# Side-chain replacements in a minibinder against a nodule cysteine-rich peptide

The target was a Nodule Cysteine-Rich (NCR) secreted peptide from the 50 kb inversion clade of legumes, or possibly one domain of it. Its site was a patch of strands and loops mixing hydrophobic and charged side chains.

Target sequence: MKLHFPLLFLLLTLFTTKPLQGAEQPEEVRDTSGNLVRNSINYFILPSSIQCGTRCEMALLNTNKTCPLDVVEEEEAMQFSFVPFNFKKGVIRVSTDLNVIHSFPTNCSTSSVTVWKVDKVDVATSQRFVTTGGVQGNPGRETVDNWFKIERFESGYKLVFCPTVCRECEVVCKDIGIFLDENRNTRFVLSDFPFGVKFQRACCE

Starting 80-residue minibinder: SEKVKQVVELIEELAELVANGEADEETKERAREVLKGAGKLLNSLQLKFRRTPSDEDFKDFSALQAAATIFASELRRALQ

Backbone model:
Amino acid sequence: MKLHFPLLFLLLTLFTTKPLQGAEQPEEVRDTSGNLVRNSINYFILPSSIQCGTRCEMALLNTNKTCPLDVVEEEEAMQFSFVPFNFKKGVIRVSTDLNVIHSFPTNCSTSSVTVWKVDKVDVATSQRFVTTGGVQGNPGRETVDNWFKIERFESGYKLVFCPTVCRECEVVCKDIGIFLDENRNTRFVLSDFPFGVKFQRACCE
Amino acid sequence: SEKVKQVVELIEELAELVANGEADEETKERAREVLKGAGKLLNSLQLKFRRTPSDEDFKDFSALQAAATIFASELRRALQ
């Protein structure tokens, strides 16, 4: 009897026609220890392609003594936290609009927080750099450039610029990648080449 | 280095084919894989340059970055 093909086709259609559950929550983000990433915790943002030994202080925010600070890869690791739009204490999830902040004082800050933002196109390089001087919270048109998402990428994560806090805004979505500038600094930019990252919980500074 | 130069030349050739509308669907799929590989090479070169800065590695990174940026733009436009 030739009933195998109809059964196989039926099984495939059941698999392929199952509706996506719109109420399902996005995947949780996990740190290098397998623990959940939480909005009240500081993390080092590290390259995912580097084996992390006993000292994992490779993810950086450059303080090259000009303000506002640029987001760079540098020797001096800084700690960051992630604050979702709906910022009640909880777990960080992929595909969720969030601010990236550095809560410790810097040479550039007269306030207690440093908030990431995407800059305007730099005329000299045609790049849109990830910099600081953003405003935490207040989702909408005035802050659209301050919002980032975490997404799965290979065996780790990537940061992306694809805000959904302003439905009327025209945003071209891009990943966060690296750019080696004329001064040989590694800068973070909107890119077609994602920079793979992992999150190490900062403890006991 | 000679390996990076070869990769840049491949990328530039593929970008031209895509830009001219001469890439079929198989070639476009190969182009996506080459682009992914270029991104990994960019990351590897940056990490090498960070550990041991050299003028050769800076030039290699800069050339690959410029070629890959153009390639990504052309491929994105062709896939719309």

Nothing here was measured: the structures were predicted, and every binding outcome was inferred from them.

Binder helices 2 and 3 initially covered the target's Ile178, Phe179, Leu180 and Phe193, with salt bridges to its Glu73, Arg184 and Asp192. Each step changed the best binder so far, called the parent sequence, and was compared with it.

## Step 1: Ser62 to Arg

Ser62, on binder helix 3, had no stable contact with the target. With arginine there, computed binding went up sharply, and the variant became the parent sequence.

Arg62 lay against target Leu180 and Glu182 and hydrogen-bonded to the Leu180 backbone. Binder Phe58 also reached Glu182, while binder Gln46 lost target Thr186. The long side chain probably spanned a gap that serine could not.

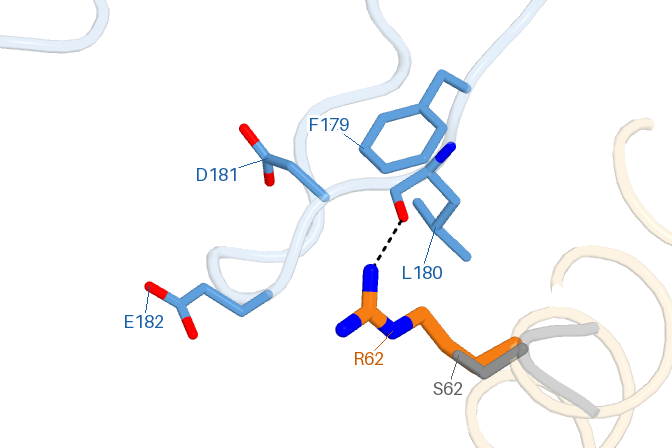
Ser62 to Arg, with the old side chain gray, the new one orange, and target Phe179, Leu180, Asp181 and Glu182 blue. In every panel, a dashed line is a polar contact in that particular model; the description keeps to bonds found in a majority of the models.

## Step 2: Gly39 to Val

Gly39, on binder helix 2, only grazed target Phe193. Predicted affinity was much lower with valine, so glycine stayed.

Val39 rested on Phe193, but binder Leu42 lost its contact with that ring. The added bulk may have displaced a more useful interaction.

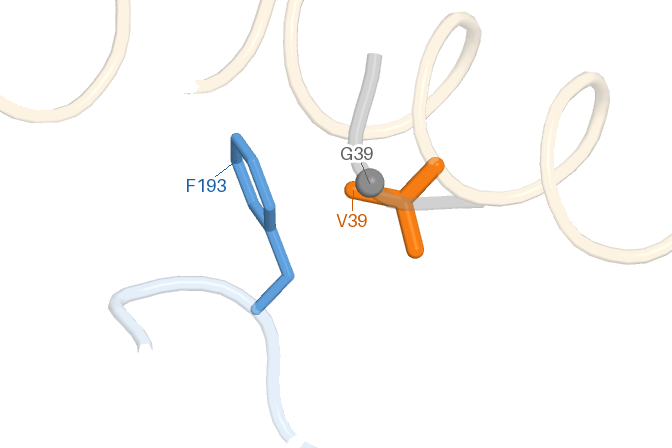
Gly39 to Val beside target Phe193.

## Step 3: Leu47 to Asn

In the parent sequence, Leu47 on helix 2 brushed target Ser49 and Gln51. Asparagine sent computed binding far down and was discarded.

The variant could not be placed reliably on the target. Leucine's light contacts hardly explained this, though its hydrophobicity or stronger helix preference may have mattered.

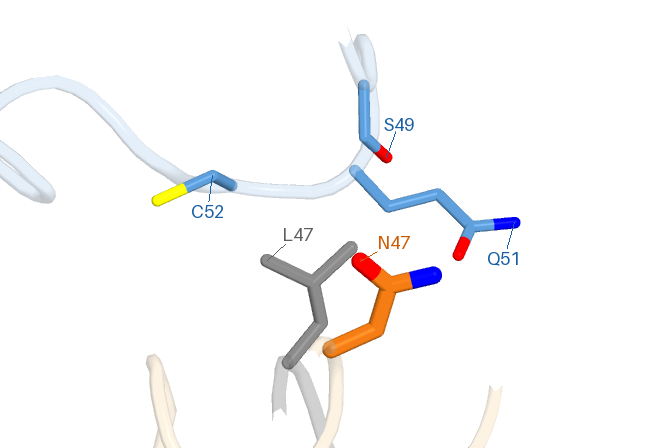
Leu47 to Asn, overlaid on the parent's pose, with target Ser49, Gln51 and Cys52.

## Step 4: Gln65 to Val

Binder Gln65, on helix 3, leaned on target Phe179 and hydrogen-bonded to the backbone of neighboring Leu180. The valine variant had much lower predicted affinity and was dropped.

No dependable binding arrangement emerged. Short, beta-branched valine cannot form that hydrogen bond, and it probably suited both the helix and the distance to Phe179 poorly.

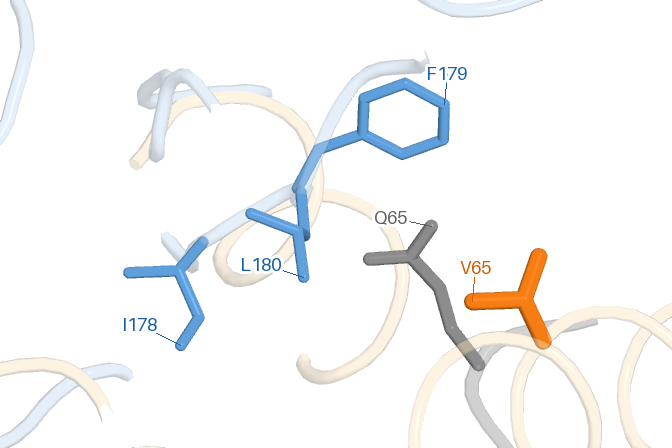
Gln65 to Val, overlaid on the parent's pose, with target Ile178, Phe179 and Leu180.

## Step 5: Arg62 to Ala

This replacement shortened binder Arg62, which touched target Leu180 and Glu182 and bonded to the Leu180 backbone. Computed binding fell steeply, and arginine was retained.

Ala62 scarcely reached Leu180. Binder Phe58 lost target Glu182, and binder Gln46 lost its hydrogen bond to target Glu73, although contacts with target Phe195 and Pro47 appeared. As with serine, insufficient reach was the likely problem.

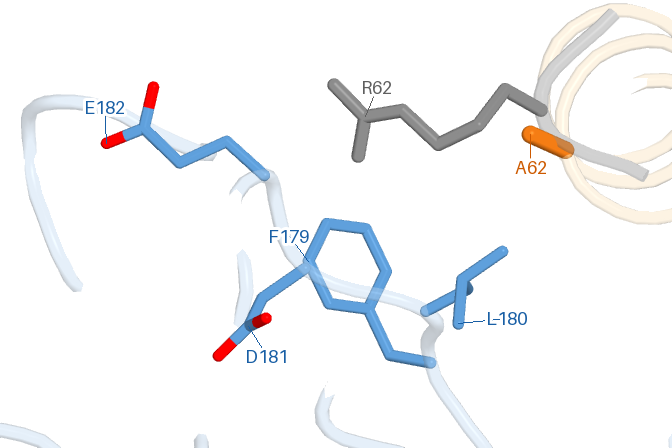
Arg62 to Ala near target Phe179, Leu180, Asp181 and Glu182.

## Step 6: Asn43 to Arg

Asn43, on binder helix 2, made only marginal contact with target Phe195. Predicted affinity came out far lower with arginine, leaving the parent sequence unchanged.

The modelled complex was too uncertain to interpret, and the old contact offered no explanation.

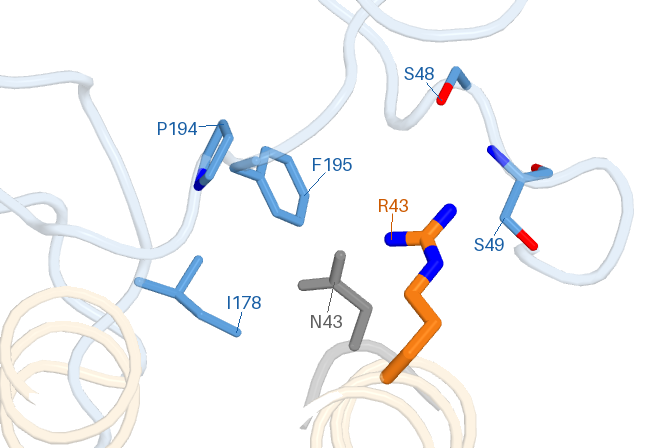
Asn43 to Arg, overlaid on the parent's pose, near target Ser49, Ile178 and Phe195.

## Step 7: Gln46 to Tyr

Binder Gln46, on helix 2, hydrogen-bonded to target Glu73 and touched target Ile178. Computed binding went up with tyrosine, which was carried forward.

Tyr46 kept both partners, added a hydrogen bond to target Thr186 and reached target Phe195. Nearby, binder Arg51 bonded to the backbone of target Gln51, while binder Arg50 lost some contact with Glu73. Tyrosine plausibly suited this mixed surface by offering a ring to the hydrophobic residues and a hydroxyl to the polar ones.

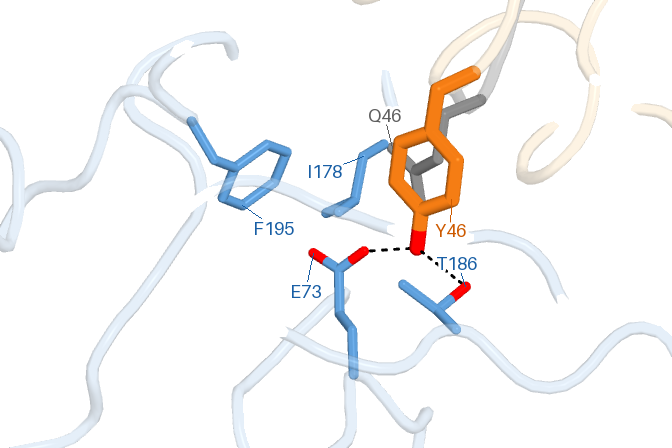
Gln46 to Tyr among target Glu73, Ile178, Thr186 and Phe195.

## Step 8: Ala72 to Arg

Ala72, on binder helix 3, sat against target Asp192. Arginine gave lower predicted affinity and was not kept.

Arg72 preserved the contact and even formed a salt bridge with Asp192, so the contacts did not explain the decline. One possibility was crowding of positive charge near binder Arg76 and target Lys174.

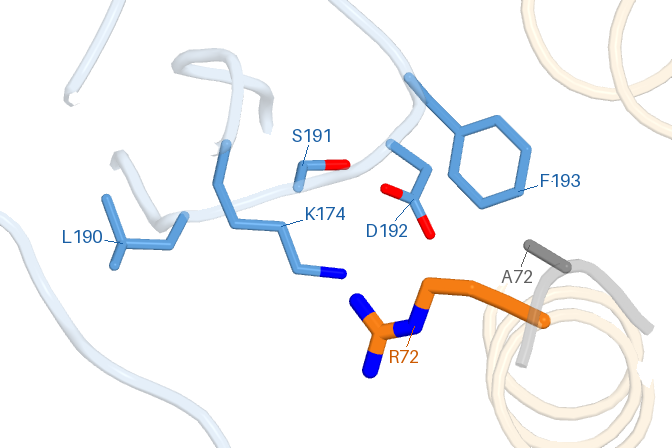
Ala72 to Arg near target Lys174, Asp192 and Phe193.

## Step 9: Lys3 to Phe, Asn43 to Arg and Gln65 to Tyr

Lys3, on binder helix 1, had no regular target partner. Binder Asn43 skimmed target Phe195, and binder Gln65 rested on target Phe179. Together the replacements raised computed binding, and all three entered the parent sequence.

Phe3 found no partner either. Arg43 formed a salt bridge with target Glu154, while Tyr65 kept Phe179 and both touched and hydrogen-bonded to target Gln127. Binder Tyr46 also gained target Leu180. These contacts may all have helped, but no replacement could be credited individually. Arg43 alone had fared badly in step 6, so its effect apparently depended on the surrounding sequence, which now included Tyr46 and Tyr65.

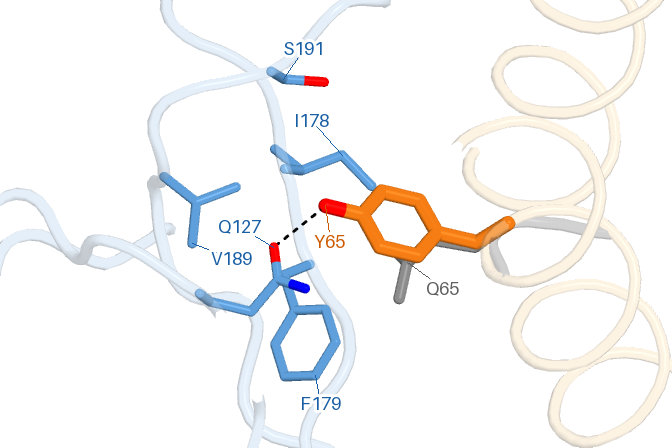
Gln65 to Tyr, with the old binder overlaid on the new pose, near target Gln127 and Phe179.

## Step 10: Tyr46 to Ala

Binder Tyr46 hydrogen-bonded to the target's Glu73 and Thr186 and nestled against its Ile178, Leu180 and Phe195. Cutting it back to alanine made predicted affinity much lower, so tyrosine stayed.

The binder no longer had a well-defined position. With tyrosine ahead of both glutamine and alanine, this spot seemed to reward bulk combined with hydrogen bonding.

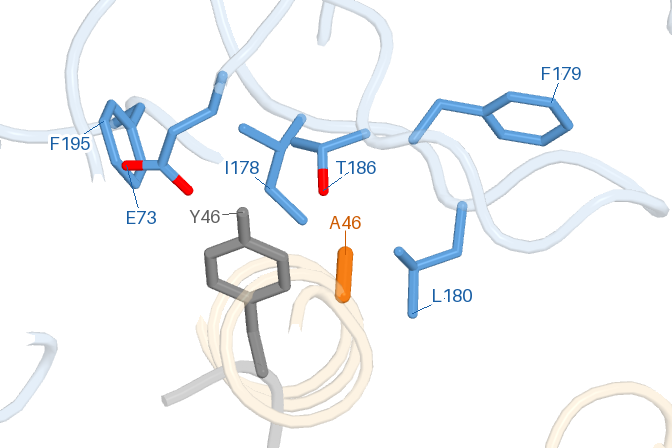
Tyr46 to Ala, overlaid on the parent's pose, with target Glu73, Ile178, Leu180, Thr186 and Phe195.

## Step 11: Lys40 to Ile, Leu47 to Ile and Arg50 to Lys

On binder helix 2, Lys40 had no lasting target contact, and Leu47 touched target Ser49 and Cys52. Binder Arg50 lay along the target's Cys52 and Cys56, bonded to its Arg55 backbone and formed a salt bridge with its Glu73. Computed binding was about the same after the replacements, and none was adopted.

Ile40 remained unengaged, Ile47 grazed target Ser49 and Gln51, and Lys50 just reached target Thr186. The lost contacts were apparently dispensable, unless the changes offset each other.

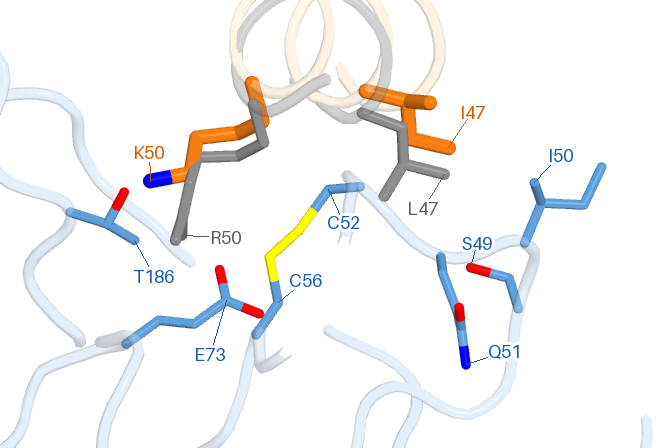
Arg50 to Lys and Leu47 to Ile near target Ser49, Cys52, Cys56, Glu73 and Thr186.

## Step 12: Arg50 to Lys

Here binder Arg50, with its contacts to target Cys52, Arg55, Cys56 and Glu73, was replaced alone. Predicted affinity hardly moved, and the parent sequence kept arginine.

Lys50 made only glancing contact with target Glu73 and Thr186. Arginine's elaborate network seemed to add little over lysine, although the need for a positive charge went untested.

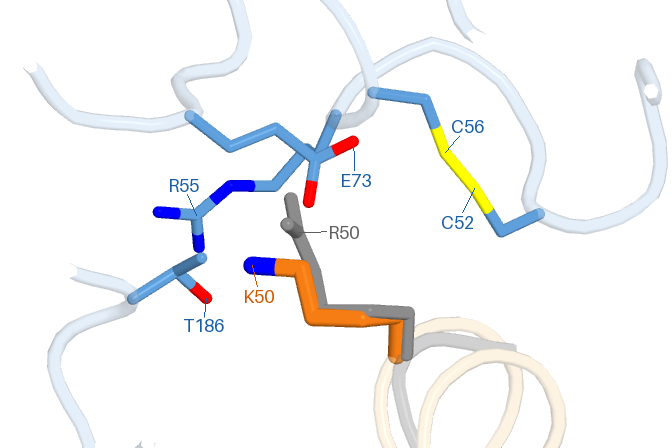
Arg50 to Lys with target Cys52, Arg55, Cys56, Glu73 and Thr186.

## Step 13: Leu42 to Ala, Leu47 to Glu and Tyr65 to Arg

Binder Leu42 contacted target Phe193, binder Leu47 met target Ser49 and Cys52, and binder Tyr65 engaged target Gln127 and Phe179. Computed binding dropped heavily, and the set was rejected.

The prediction gave no trustworthy placement. Removing hydrophobic surface from both helices while adding charges was a plausible cause, but the individual effects could not be separated.

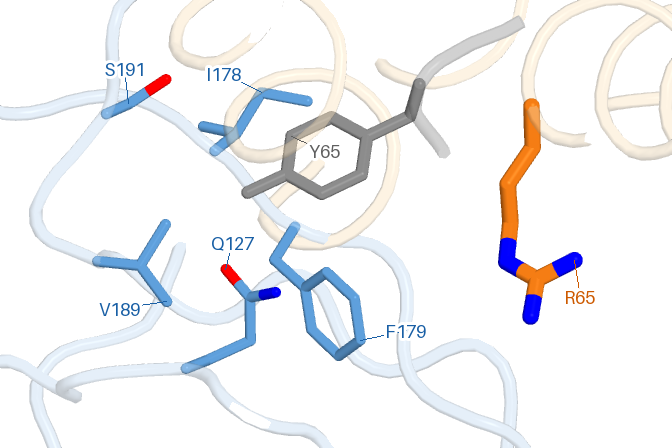
Tyr65 to Arg, overlaid on the parent's pose, near target Gln127, Phe179 and Val189.

## Step 14: Arg76 to Lys

Arg76, on binder helix 3, formed a salt bridge with target Asp192 while sitting near the positive target Lys174. Lysine left predicted affinity essentially unchanged and was not carried forward.

Lys76 lost the bridge and stayed close to Lys174, and binder Arg50 lost target Cys56. A salt bridge beside a repelling charge may have been worth little.

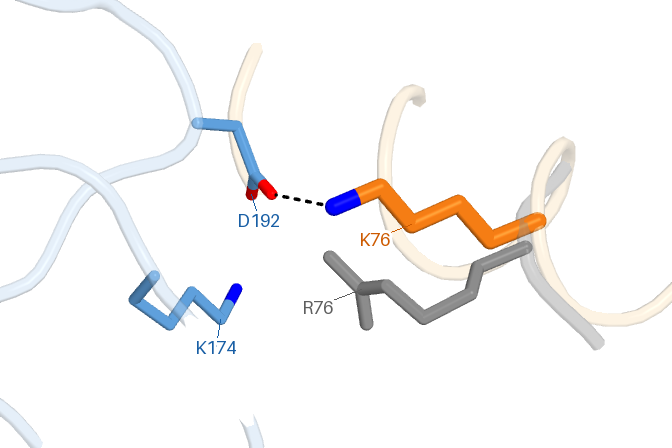
Arg76 to Lys with target Lys174 and Asp192.

## Step 15: Gln6 to Val, Arg43 to Lys and Asp55 to Asn

Gln6, on binder helix 1, lacked a consistent target contact. Binder Arg43 and Asp55 formed salt bridges with target Glu154 and Arg184, respectively. This combination brought computed binding far down, so the parent sequence stood.

The binder shifted. Val6 stayed unengaged, Lys43 hydrogen-bonded to target Ser49, and Asn55 held Arg184 through a hydrogen bond. Binder Tyr46 lost target Phe195, and binder Arg50 lost target Cys56. Either missing salt bridge might have helped set the binder's orientation.

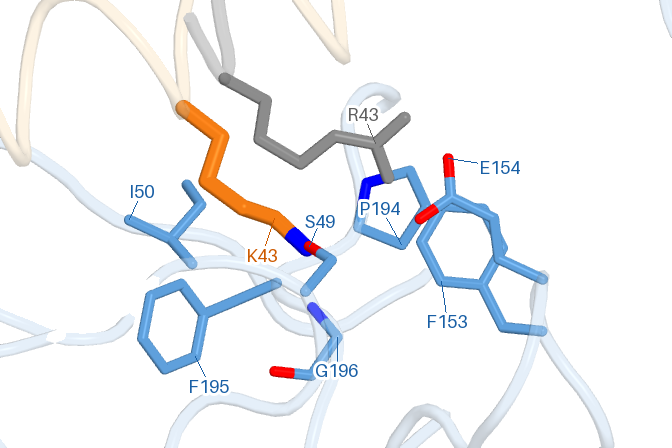
Arg43 to Lys near target Ser49, Glu154 and Phe195.

## Step 16: Phe61 to His

Phe61, on binder helix 3, covered target Ile178 and Leu180. Predicted affinity was far lower with histidine, and phenylalanine remained.

His61 made no stable target contact, and the binder moved, separating its Leu35 from target Phe193 and its Tyr46 from target Glu73. The smaller, more polar ring probably matched the hydrophobic strand surface poorly.

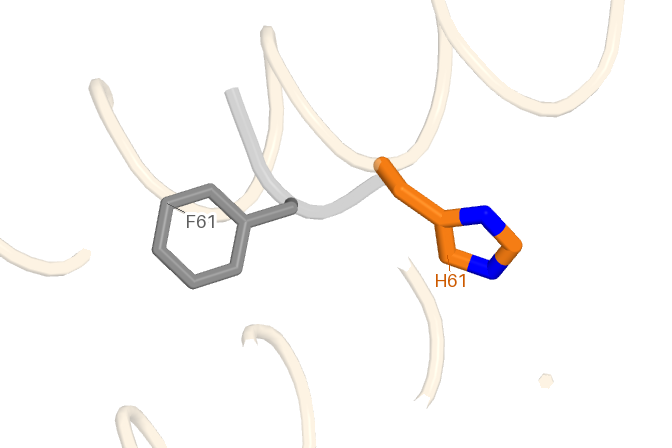
Phe61 to His, with the old binder overlaid on the new pose and no target residue close enough to draw.

## Step 17: Arg30 to Phe, Lys40 to Ile and Phe61 to Gln

Binder Arg30 and Lys40, on helix 2, had no persistent target partners, whereas binder Phe61 lay on target Ile178 and Leu180. A large fall in computed binding followed, and nothing was kept.

The binder's placement became uncertain. Given step 16, a polar residue at position 61 was the leading suspect, though it was not isolated here.

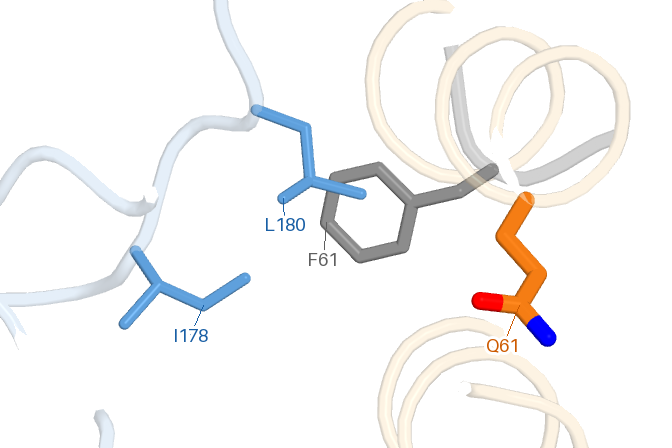
Phe61 to Gln, overlaid on the parent's pose, with target Ile178 and Leu180.

## Step 18: Glu2 to Gly, Gly37 to Glu and Lys40 to Asp

Glu2 on binder helix 1, and Gly37 and Lys40 on helix 2, had no sustained contact with the target. Computed binding stayed roughly level, and the parent sequence was retained.

Gly2 and Glu37 gained no partners, while Asp40 sat near the likewise negative target Glu154. These positions were probably too peripheral to matter much.

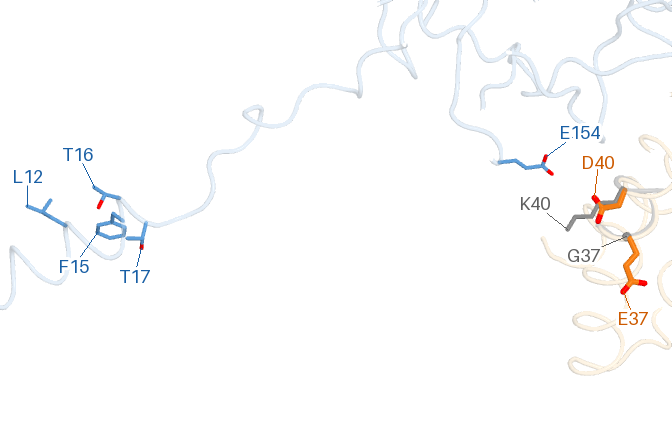
Lys40 to Asp and Gly37 to Glu with target Leu12, Phe15, Thr16, Thr17 and Glu154.

## What the predictions favored

The best design came from step 9 and had much higher predicted affinity than the start, with a confidently modelled interface. It carried Lys3 to Phe, Asn43 to Arg, Gln46 to Tyr, Ser62 to Arg and Gln65 to Tyr.

Final sequence: SEFVKQVVELIEELAELVANGEADEETKERAREVLKGAGKLLRSLYLKFRRTPSDEDFKDFRALYAAATIFASELRRALQ

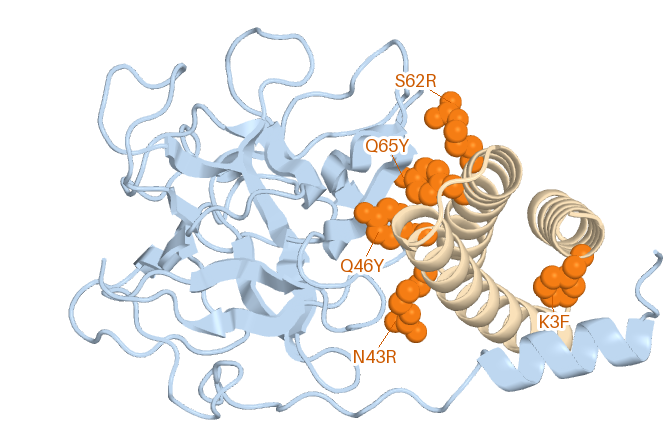
The final complex, with the target pale blue, the binder pale orange and side chains that differ from the start as orange spheres.

The predictions favored large binder side chains around the target strand from Ile178 to Leu180. The clearest preferences were a hydrophobic ring at binder position 61, a hydrogen-bonding aromatic at 46, and an arginine at 62 long enough to reach the target backbone. Binder Tyr65 and the salt bridges from binder Arg43 and Asp55 also belonged to the favored interface, though their support came from combined replacements.

Around that core, the favored binder kept Leu35 and Leu42 against target Phe193, with glycine at 39 leaving room and a hydrophobic residue at 47. Its positions 50 and 76 accepted either arginine or lysine. The binder changes to avoid were alanine at 46 or 62, valine at 39 or 65, polar residues at 47 or 61, and arginine at 72, where an extra salt bridge came with lower predicted affinity.